Interviewer: How does an antibody grip a surface where acidic and basic side chains sit together among small polar groups and prolines? That is the problem at this site on the putative tail fiber protein gp53-like C-terminal domain-containing protein from Enterobacteriaceae.

The target sequence is: MTGVFDSNGYLKIPAIIGGVKKTLIIQWGQGNNTPSATSQTSYPIPFPEKVFQVIPIGFQVAGNQQSFVTLNSTTPLDKFTWNGFFVPGGTAPSLSSQAGQVSCRYIVIGW

The starting Fv, numbered sequentially along each chain, is: VH: QVQLVQSGAEVKKPGASVKVSCKAFGYTSDNDDVHWVRQAPGQGLEWVGWINPSNGVTNYAQKFQGRVTMTRDTSISTAYMELSRLRSDDTAVYYCARPKYEGDLLEIWGQGTMVTVSS VL: DIQMTQSPSSVSASVGDRVTIACRASESIENFLNWYQQRPGKAPQLLIYAASNLQSGVPSRFSGSGSGTDFTLTINSLQPEDFATYYCQQEYGIRLTFGGGTKLEIK

Computed backbone of the complex, before any changes:
Amino acid sequence: MTGVFDSNGYLKIPAIIGGVKKTLIIQWGQGNNTPSATSQTSYPIPFPEKVFQVIPIGFQVAGNQQSFVTLNSTTPLDKFTWNGFFVPGGTAPSLSSQAGQVSCRYIVIGW
Amino acid sequence: QVQLVQSGAEVKKPGASVKVSCKAFGYTSDNDDVHWVRQAPGQGLEWVGWINPSNGVTNYAQKFQGRVTMTRDTSISTAYMELSRLRSDDTAVYYCARPKYEGDLLEIWGQGTMVTVSS
Amino acid sequence: DIQMTQSPSSVSASVGDRVTIACRASESIENFLNWYQQRPGKAPQLLIYAASNLQSGVPSRFSGSGSGTDFTLTINSLQPEDFATYYCQQEYGIRLTFGGGTKLEIK
């Protein structure tokens, strides 16, 4: 098994499925939002074949605000897109247009 | 505000190698890929590859597999592109570029480095 | 790799004209399409990202549209500084590719 064990990292898990060698890849990391309408986060390495699932969670970069994220595109082999929302206490969520206001931490599985 | 400053022009003979540097000034993130794009005289843009400075992972265009090596030195905020076994059709301006924010947007470009390959 | 085909390869136009430049991808790239302007002797500059979003500082006479495989860059009311070469570029695939470019020349 090969991988990089760091805050942005991955693990390759070799397997034999139905007599065929296949490699499952689990990756993790963090991205920050941009001023653009959507934000983009690259995986540590590209997947060779397919992304199965991206599991994101919003992470507060600053202080006492809540945040969450929604997924846009998870089809590309090397990245996904998402929107970051911040929730100032007791109010409706707002799409963040301020760079770095919302972070997306994620786990992604594919091959 | 980020600036990318590249090494100076190079003249090489066929079969030699060239190594171009790209130093970042101002804010940088080691998680953002540094891309290399070349342009032969009078021709279009051609993506060469990228390197992620934080982990050293590279991704090269197929045309350059086996001839290009990208490296970095994070202590001096510098990325490198080395192209070996040079041919006359490698004559081009080589640009480095990177996002201002995370992603693959080529927002910030170096000034370009002219590499001339001639006998 | 995903091939990007630009048309036309060159356009002659006058100040004040409206110009449309097309870009076609060999497979769906969703909206992962960027447009660049390159003036002679200069590095390229990002104009439009994610098919339709103007980069900061880009005049509103520039617009982008399309998704999937077919994209257009439109320049309304050409100005003298718009005579340059324009490139589309996809970032959907793991290897980036550029279109062949469209040279916009003064008539």

Designer: Every structure and binding effect described here is predicted by computation, not measured.

Interviewer: We begin with VL Tyr49His and Ile94Tyr. The framework tyrosine rests against target Ser36, and the CDR-L3 isoleucine against target Leu77 and Asp78. What happens?

Designer: The modelled interface deteriorates sharply. No reliable binding arrangement emerges, and neither substitution can be blamed alone.

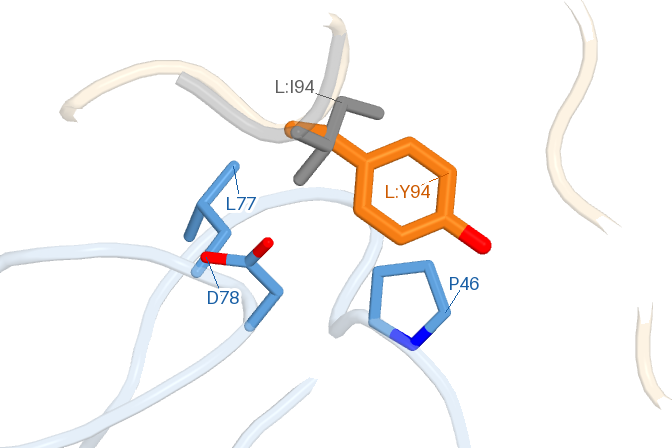
VL Ile94Tyr is overlaid on the earlier pose near target Pro46, Leu77 and Asp78, with the old side chain gray, the new one orange and the target blue. These views use one predicted model apiece and draw its polar contacts as dashes; the text counts only contacts that most of the models share.

Interviewer: What about VH Glu102Asp with Asp104Ser, in CDR-H3? Glu102 touches target Gly31 and Asn32, hydrogen-bonding to the latter's backbone. Asp104 forms a salt bridge with target Lys79, near target Asp78.

Designer: The deterioration is large, leaving the antibody's placement uncertain. Shorter reach and a lost charge pair could both contribute.

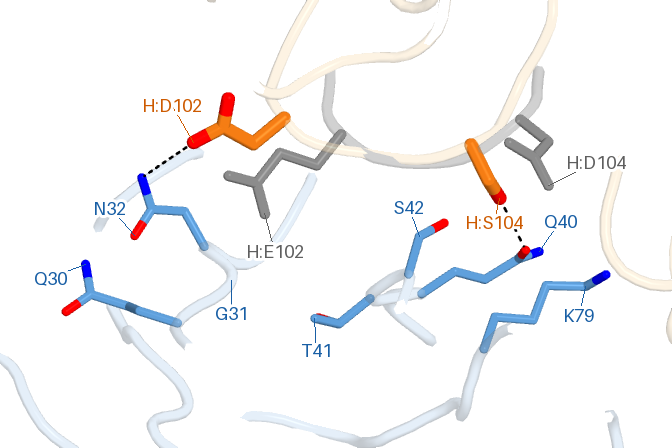
VH Glu102Asp and Asp104Ser appear with target Gly31, Asn32 and Lys79.

Interviewer: And VH Glu102Thr alone, changing the residue against target Gly31 and Asn32?

Designer: The modelled interface deteriorates, with no dependable pose. This design may rely on glutamate's reach to that backbone.

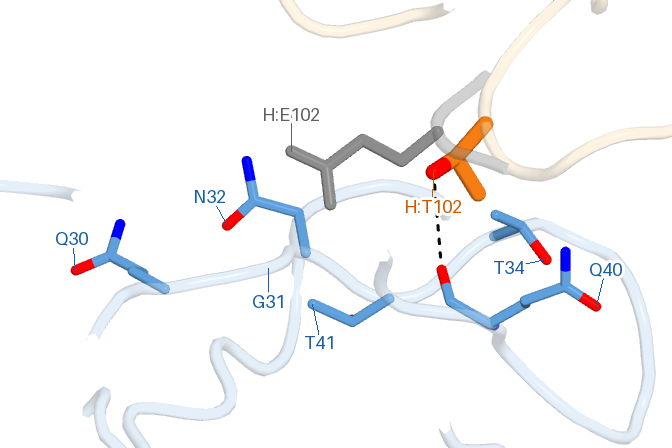
VH Glu102Thr is shown near target Gly31, Asn32 and Gln40.

Interviewer: Suppose VL Ile94Thr changes the side chain against target Leu77 and Asp78.

Designer: The modelled interface deteriorates greatly, and its contacts cannot be assigned. Threonine is smaller and more polar, so it probably supplies less nonpolar packing.

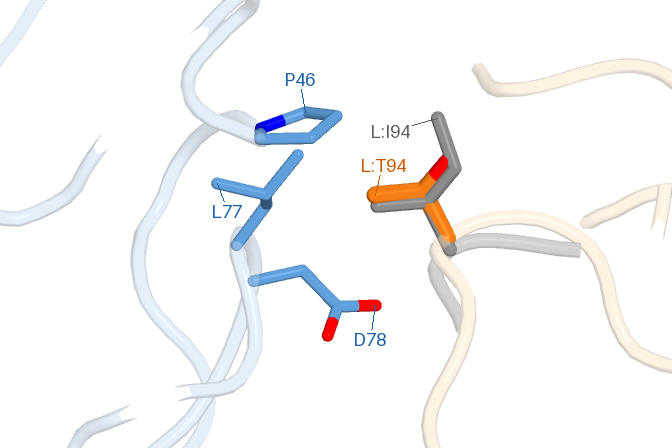
VL Ile94Thr appears beside target Pro46, Leu77 and Asp78.

Interviewer: This round pairs VL Asn53Met with Glu91Ala. Asn53, in CDR-L2, has no stable contact, while Glu91, in CDR-L3, makes a backbone hydrogen bond to target Lys79.

Designer: The modelled interface is essentially unchanged, so the start remains the running best. VL Met53 grazes target Ala37, Ala91 keeps the backbone bond, and neighboring Tyr92 adds another to target Lys79. The bond from position 91 apparently does not require glutamate.

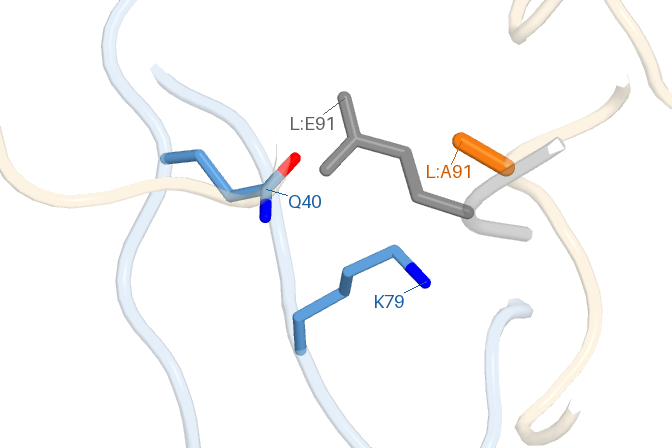
VL Glu91Ala is drawn with target Gln40 and Lys79.

Interviewer: How does VH Glu102Met fare, replacing the glutamate bonded to target Asn32?

Designer: There is a severe deterioration, and no trustworthy pose. Methionine has length but lacks the carboxylate, suggesting that reach alone is insufficient.

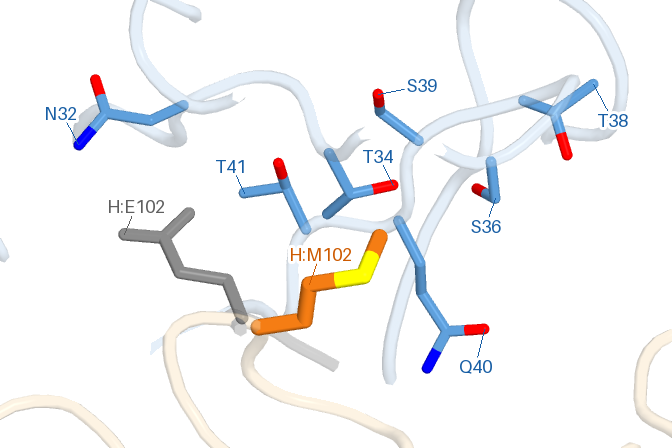
VH Glu102Met is overlaid on the earlier pose near target Asn32, Thr34 and Gln40.

Interviewer: In CDR-L1, VL Glu30 hydrogen-bonds to target Ser73 and Thr75. What does Glu30Asp do?

Designer: The modelled interface deteriorates, and the placement becomes uncertain. Since the charge is preserved, losing one methylene of reach is the likely cause.

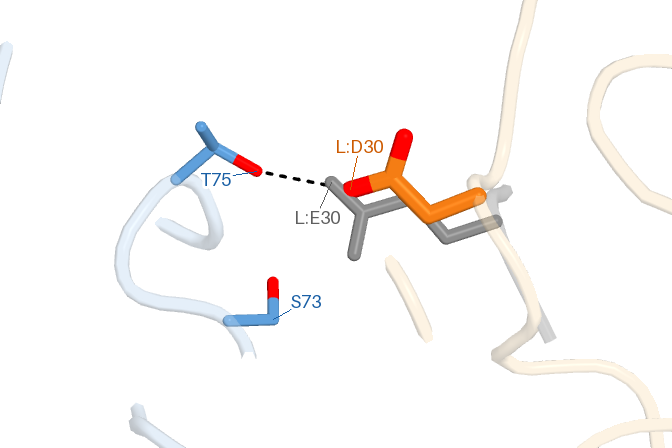
VL Glu30Asp appears with target Ser73 and Thr75.

Interviewer: Consider VH Tyr101Thr with Glu102Trp. Tyr101 lies against target Thr34, Pro35 and Ala99, and Glu102 against target Gly31 and Asn32.

Designer: Together they make the modelled interface deteriorate sharply, without a settled pose. Lost aromatic packing, added bulk next door, or both could be responsible.

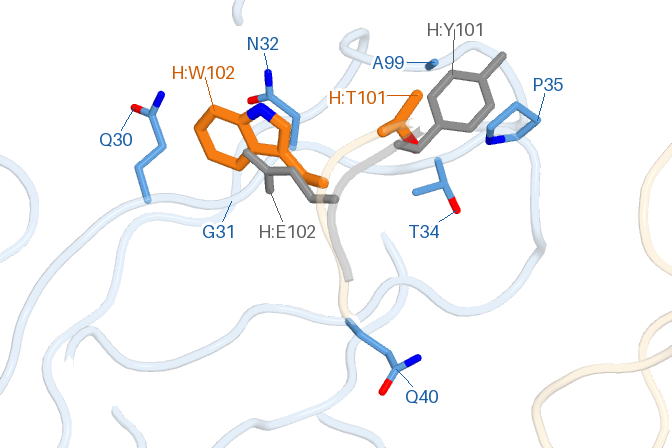
VH Tyr101Thr and Glu102Trp are shown with target Asn32, Thr34, Pro35 and Ala99.

Interviewer: And VL Glu91Asp, where the backbone bonds to target Lys79?

Designer: The modelled interface improves, making this the running best. That bond persists, VL Tyr92 adds a backbone bond to target Lys79, and VL Tyr49 bonds to the backbone of target Ala37. VH Glu102 loses its packing on target Gly31 and its bond to the Asn32 backbone. The shorter acid may let VL settle more favorably.

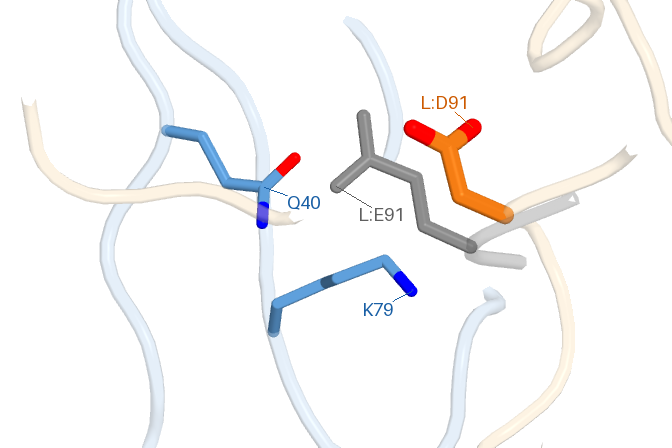
VL Glu91Asp is drawn beside target Gln40 and Lys79.

Interviewer: VL Asn53 now brushes target Ala37. What follows from Asn53Ile?

Designer: The modelled interface deteriorates. Isoleucine finds no lasting contact, VL Tyr49 switches its bond from target Ala37 to Ser36, and VH Glu102 regains its bond to target Asn32. These shifts do not clearly explain the result.

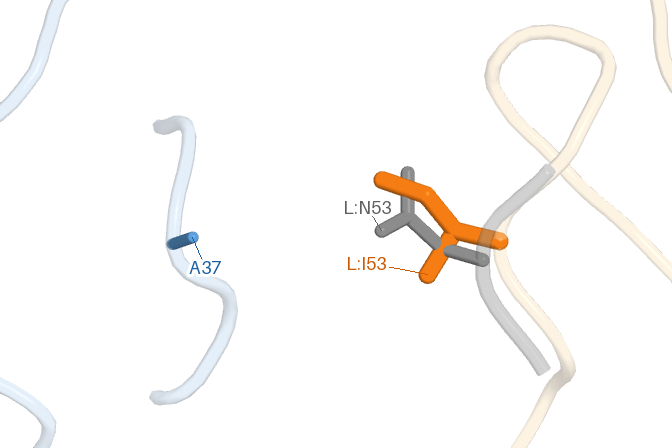
VL Asn53Ile appears near target Ala37.

Interviewer: VH Asp33, in CDR-H1, has no consistent target contact. What about Asp33Lys?

Designer: This improves the modelled interface and is carried forward. The lysine hydrogen-bonds to target Ser42 and forms a salt bridge with target Asp78, so the charge reversal probably suits that acidic spot. VH Val57 now meets target Ile45, and the VH Asp104 backbone and VL Asp91 bond to target Gln40, although VL Tyr92 loses its backbone bond.

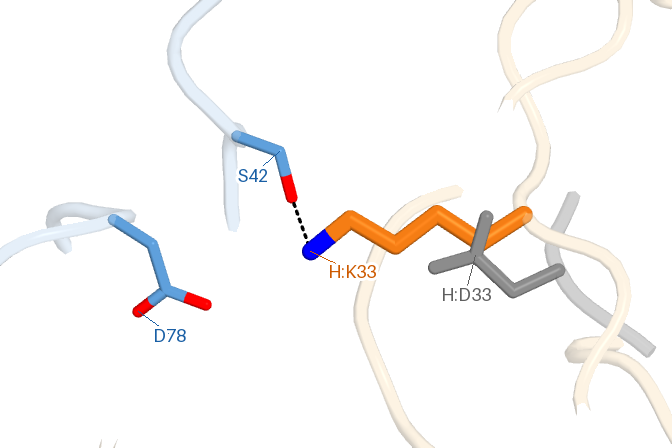
VH Asp33Lys is shown with target Ser42 and Asp78.

Interviewer: VL Phe32, in CDR-L1, nestles against target Ser73, Pro76, Lys79 and Thr81. How does Phe32Trp compare?

Designer: With tryptophan, the modelled interface deteriorates. It keeps those partners, reaches target Gln40 and hydrogen-bonds to Ser73, so the contacts offer no explanation. Perhaps the larger ring fits less comfortably.

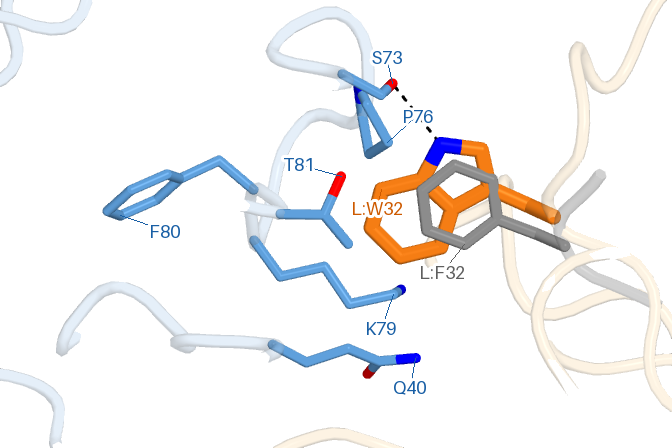
VL Phe32Trp appears among target Gln40, Ser73, Pro76, Lys79 and Thr81.

Interviewer: Take VH Asp104His with VL Ile94Tyr. The aspartate bonds to target Gln40 and pairs with Lys79 near Asp78. The isoleucine touches target Pro46, Leu77 and Asp78.

Designer: The modelled interface holds about level, and neither is kept. Histidine rests on target Gln40 and Lys79, and tyrosine on Pro46 and Asp78. VH Lys33 loses its salt bridge, and VL Asp91 its bond to target Gln40. Reduced repulsion from target Asp78 might offset the losses.

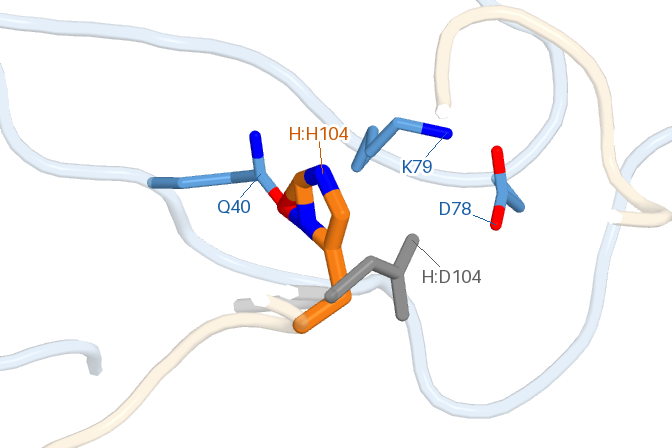
VH Asp104His is drawn with target Gln40, Asp78 and Lys79.

Interviewer: What does VL Glu30Asp do in this background, where glutamate still bonds to target Ser73 and Thr75?

Designer: Again the modelled interface deteriorates. Aspartate keeps both bonds and VL Tyr92 gains one to target Thr75, but VL Asp91 loses its bond to target Gln40. Holding on with a shorter side chain may pull VL out of position.

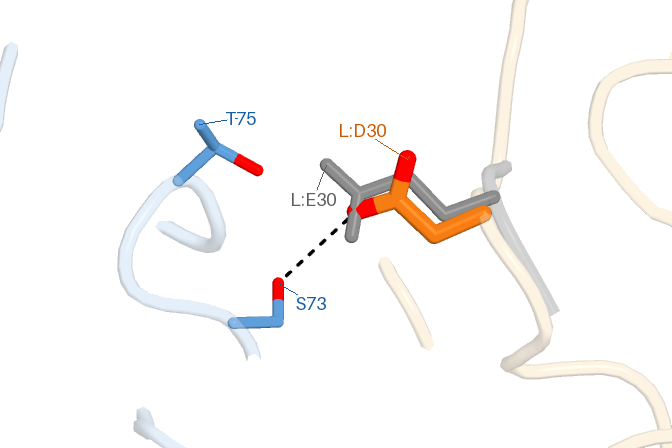
VL Glu30Asp is shown beside target Ser73 and Thr75.

Interviewer: And VH Asn52Lys with VL Ile94Val? The CDR-H2 asparagine lacks a steady partner, while the isoleucine touches target Pro46, Leu77 and Asp78.

Designer: The modelled interface improves, and both join the running best. Lysine bonds to the backbone of target Tyr43, while valine retains Pro46 and Asp78. VL Tyr92 and Gly93 gain backbone bonds to target Lys79. VH Lys33 loses its bond to target Ser42 and nears the like-charged Lys79. Longer reach from VH or closer seating of CDR-L3 could help, but their effects are not separated.

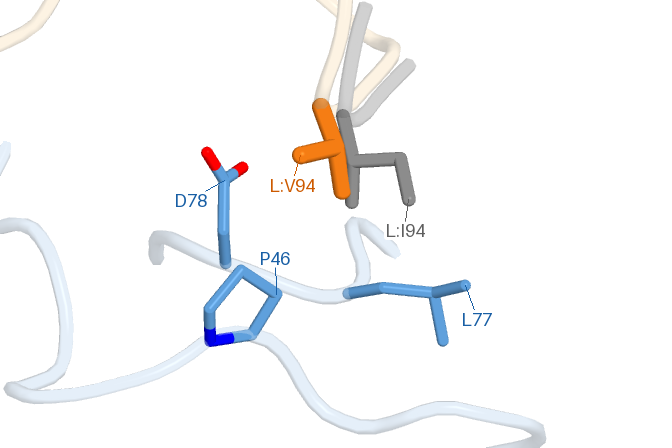
VL Ile94Val appears with target Pro46, Leu77 and Asp78.

Interviewer: What about VH Asp30Glu, at a CDR-H1 position without stable target contact?

Designer: The modelled interface stays much the same, and aspartate is retained. Glutamate finds no partner either, which probably explains why.

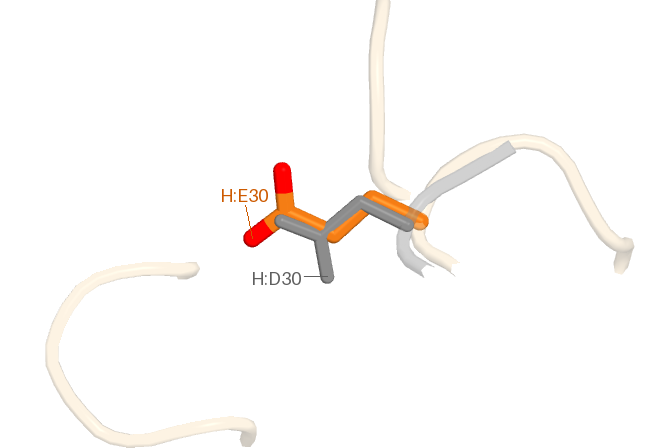
VH Asp30Glu is shown with no target residue close enough to draw.

Interviewer: Another round combines VH Lys33Ser and Asn59Phe. Lys33 pairs with target Asp78 near Lys79, and Asn59, in CDR-H2, just grazes target Pro46.

Designer: The pair makes the modelled interface deteriorate. Phenylalanine lies against target Pro46, but serine has no steady contact, and VL Tyr92 and Gly93 lose their backbone bonds. VH Lys52 gains a bond to the backbone of target Pro44. The missing salt bridge is a plausible cause, though it is not isolated.

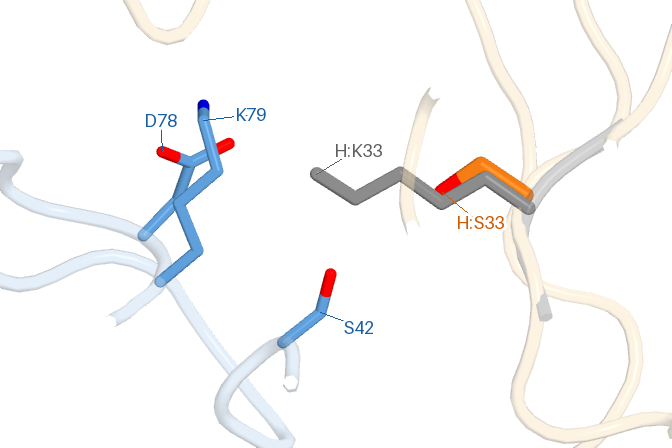
VH Lys33Ser appears near target Ser42, Asp78 and Lys79.

Interviewer: VH Glu102 now touches target Gly31 and bonds to both backbone and side chain of Asn32. How does Glu102Thr fare here?

Designer: The modelled interface is about as good as before, so glutamate stays. Threonine bonds to the backbone of target Gln40, and VH Lys52 to that of target Pro44, while VL Tyr92 loses its backbone bond. Support elsewhere may now make glutamate less important.

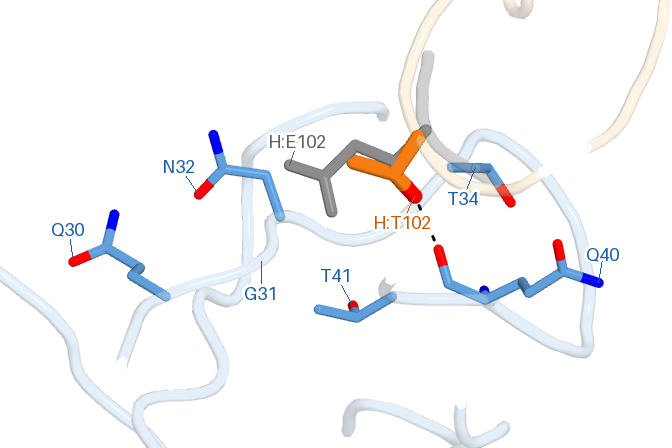
VH Glu102Thr is drawn with target Gly31, Asn32 and Gln40.

Interviewer: Which design comes out best overall?

Designer: The one carrying VH Asp33Lys and Asn52Lys with VL Glu91Asp and Ile94Val. Its modelled interface improves greatly over the start and is confidently predicted.

Its sequence is: VH: QVQLVQSGAEVKKPGASVKVSCKAFGYTSDNDKVHWVRQAPGQGLEWVGWIKPSNGVTNYAQKFQGRVTMTRDTSISTAYMELSRLRSDDTAVYYCARPKYEGDLLEIWGQGTMVTVSS VL: DIQMTQSPSSVSASVGDRVTIACRASESIENFLNWYQQRPGKAPQLLIYAASNLQSGVPSRFSGSGSGTDFTLTINSLQPEDFATYYCQQDYGVRLTFGGGTKLEIK

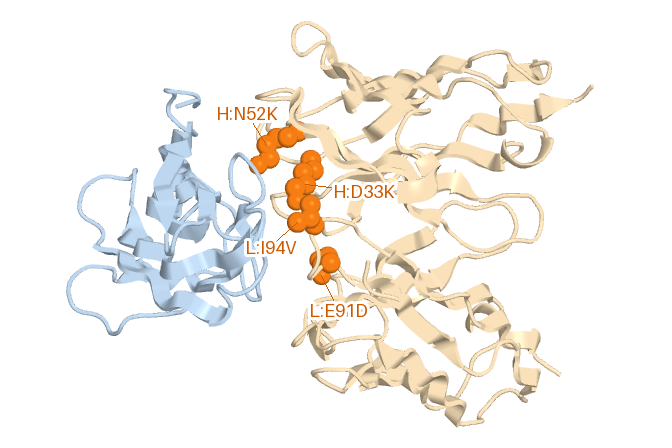
The whole complex shows the target in pale blue, the binder in pale orange and side chains that differ from the start as orange spheres.

Interviewer: What does this target want from a binder?

Designer: The predictions favor complementary charges around target Asp78 and Lys79, supplied by VH Lys33 and Asp104, with CDR-L3 backbone bonds also holding Lys79. They favor aspartate at VL 91, the longer glutamate at VL 30, and phenylalanine over tryptophan at VL 32. A compact nonpolar valine at VL 94 does well together with lysine at VH 52. VH Trp50 and Tyr101 and VL Tyr92 lay aromatic rings against target prolines, though none is varied alone.

The predictions discourage threonine at VL 94 and methionine at VH 102, where glutamate is the safest choice and threonine is tolerated only in the better-supported interface. They also caution against enlarging a side chain merely to add contacts.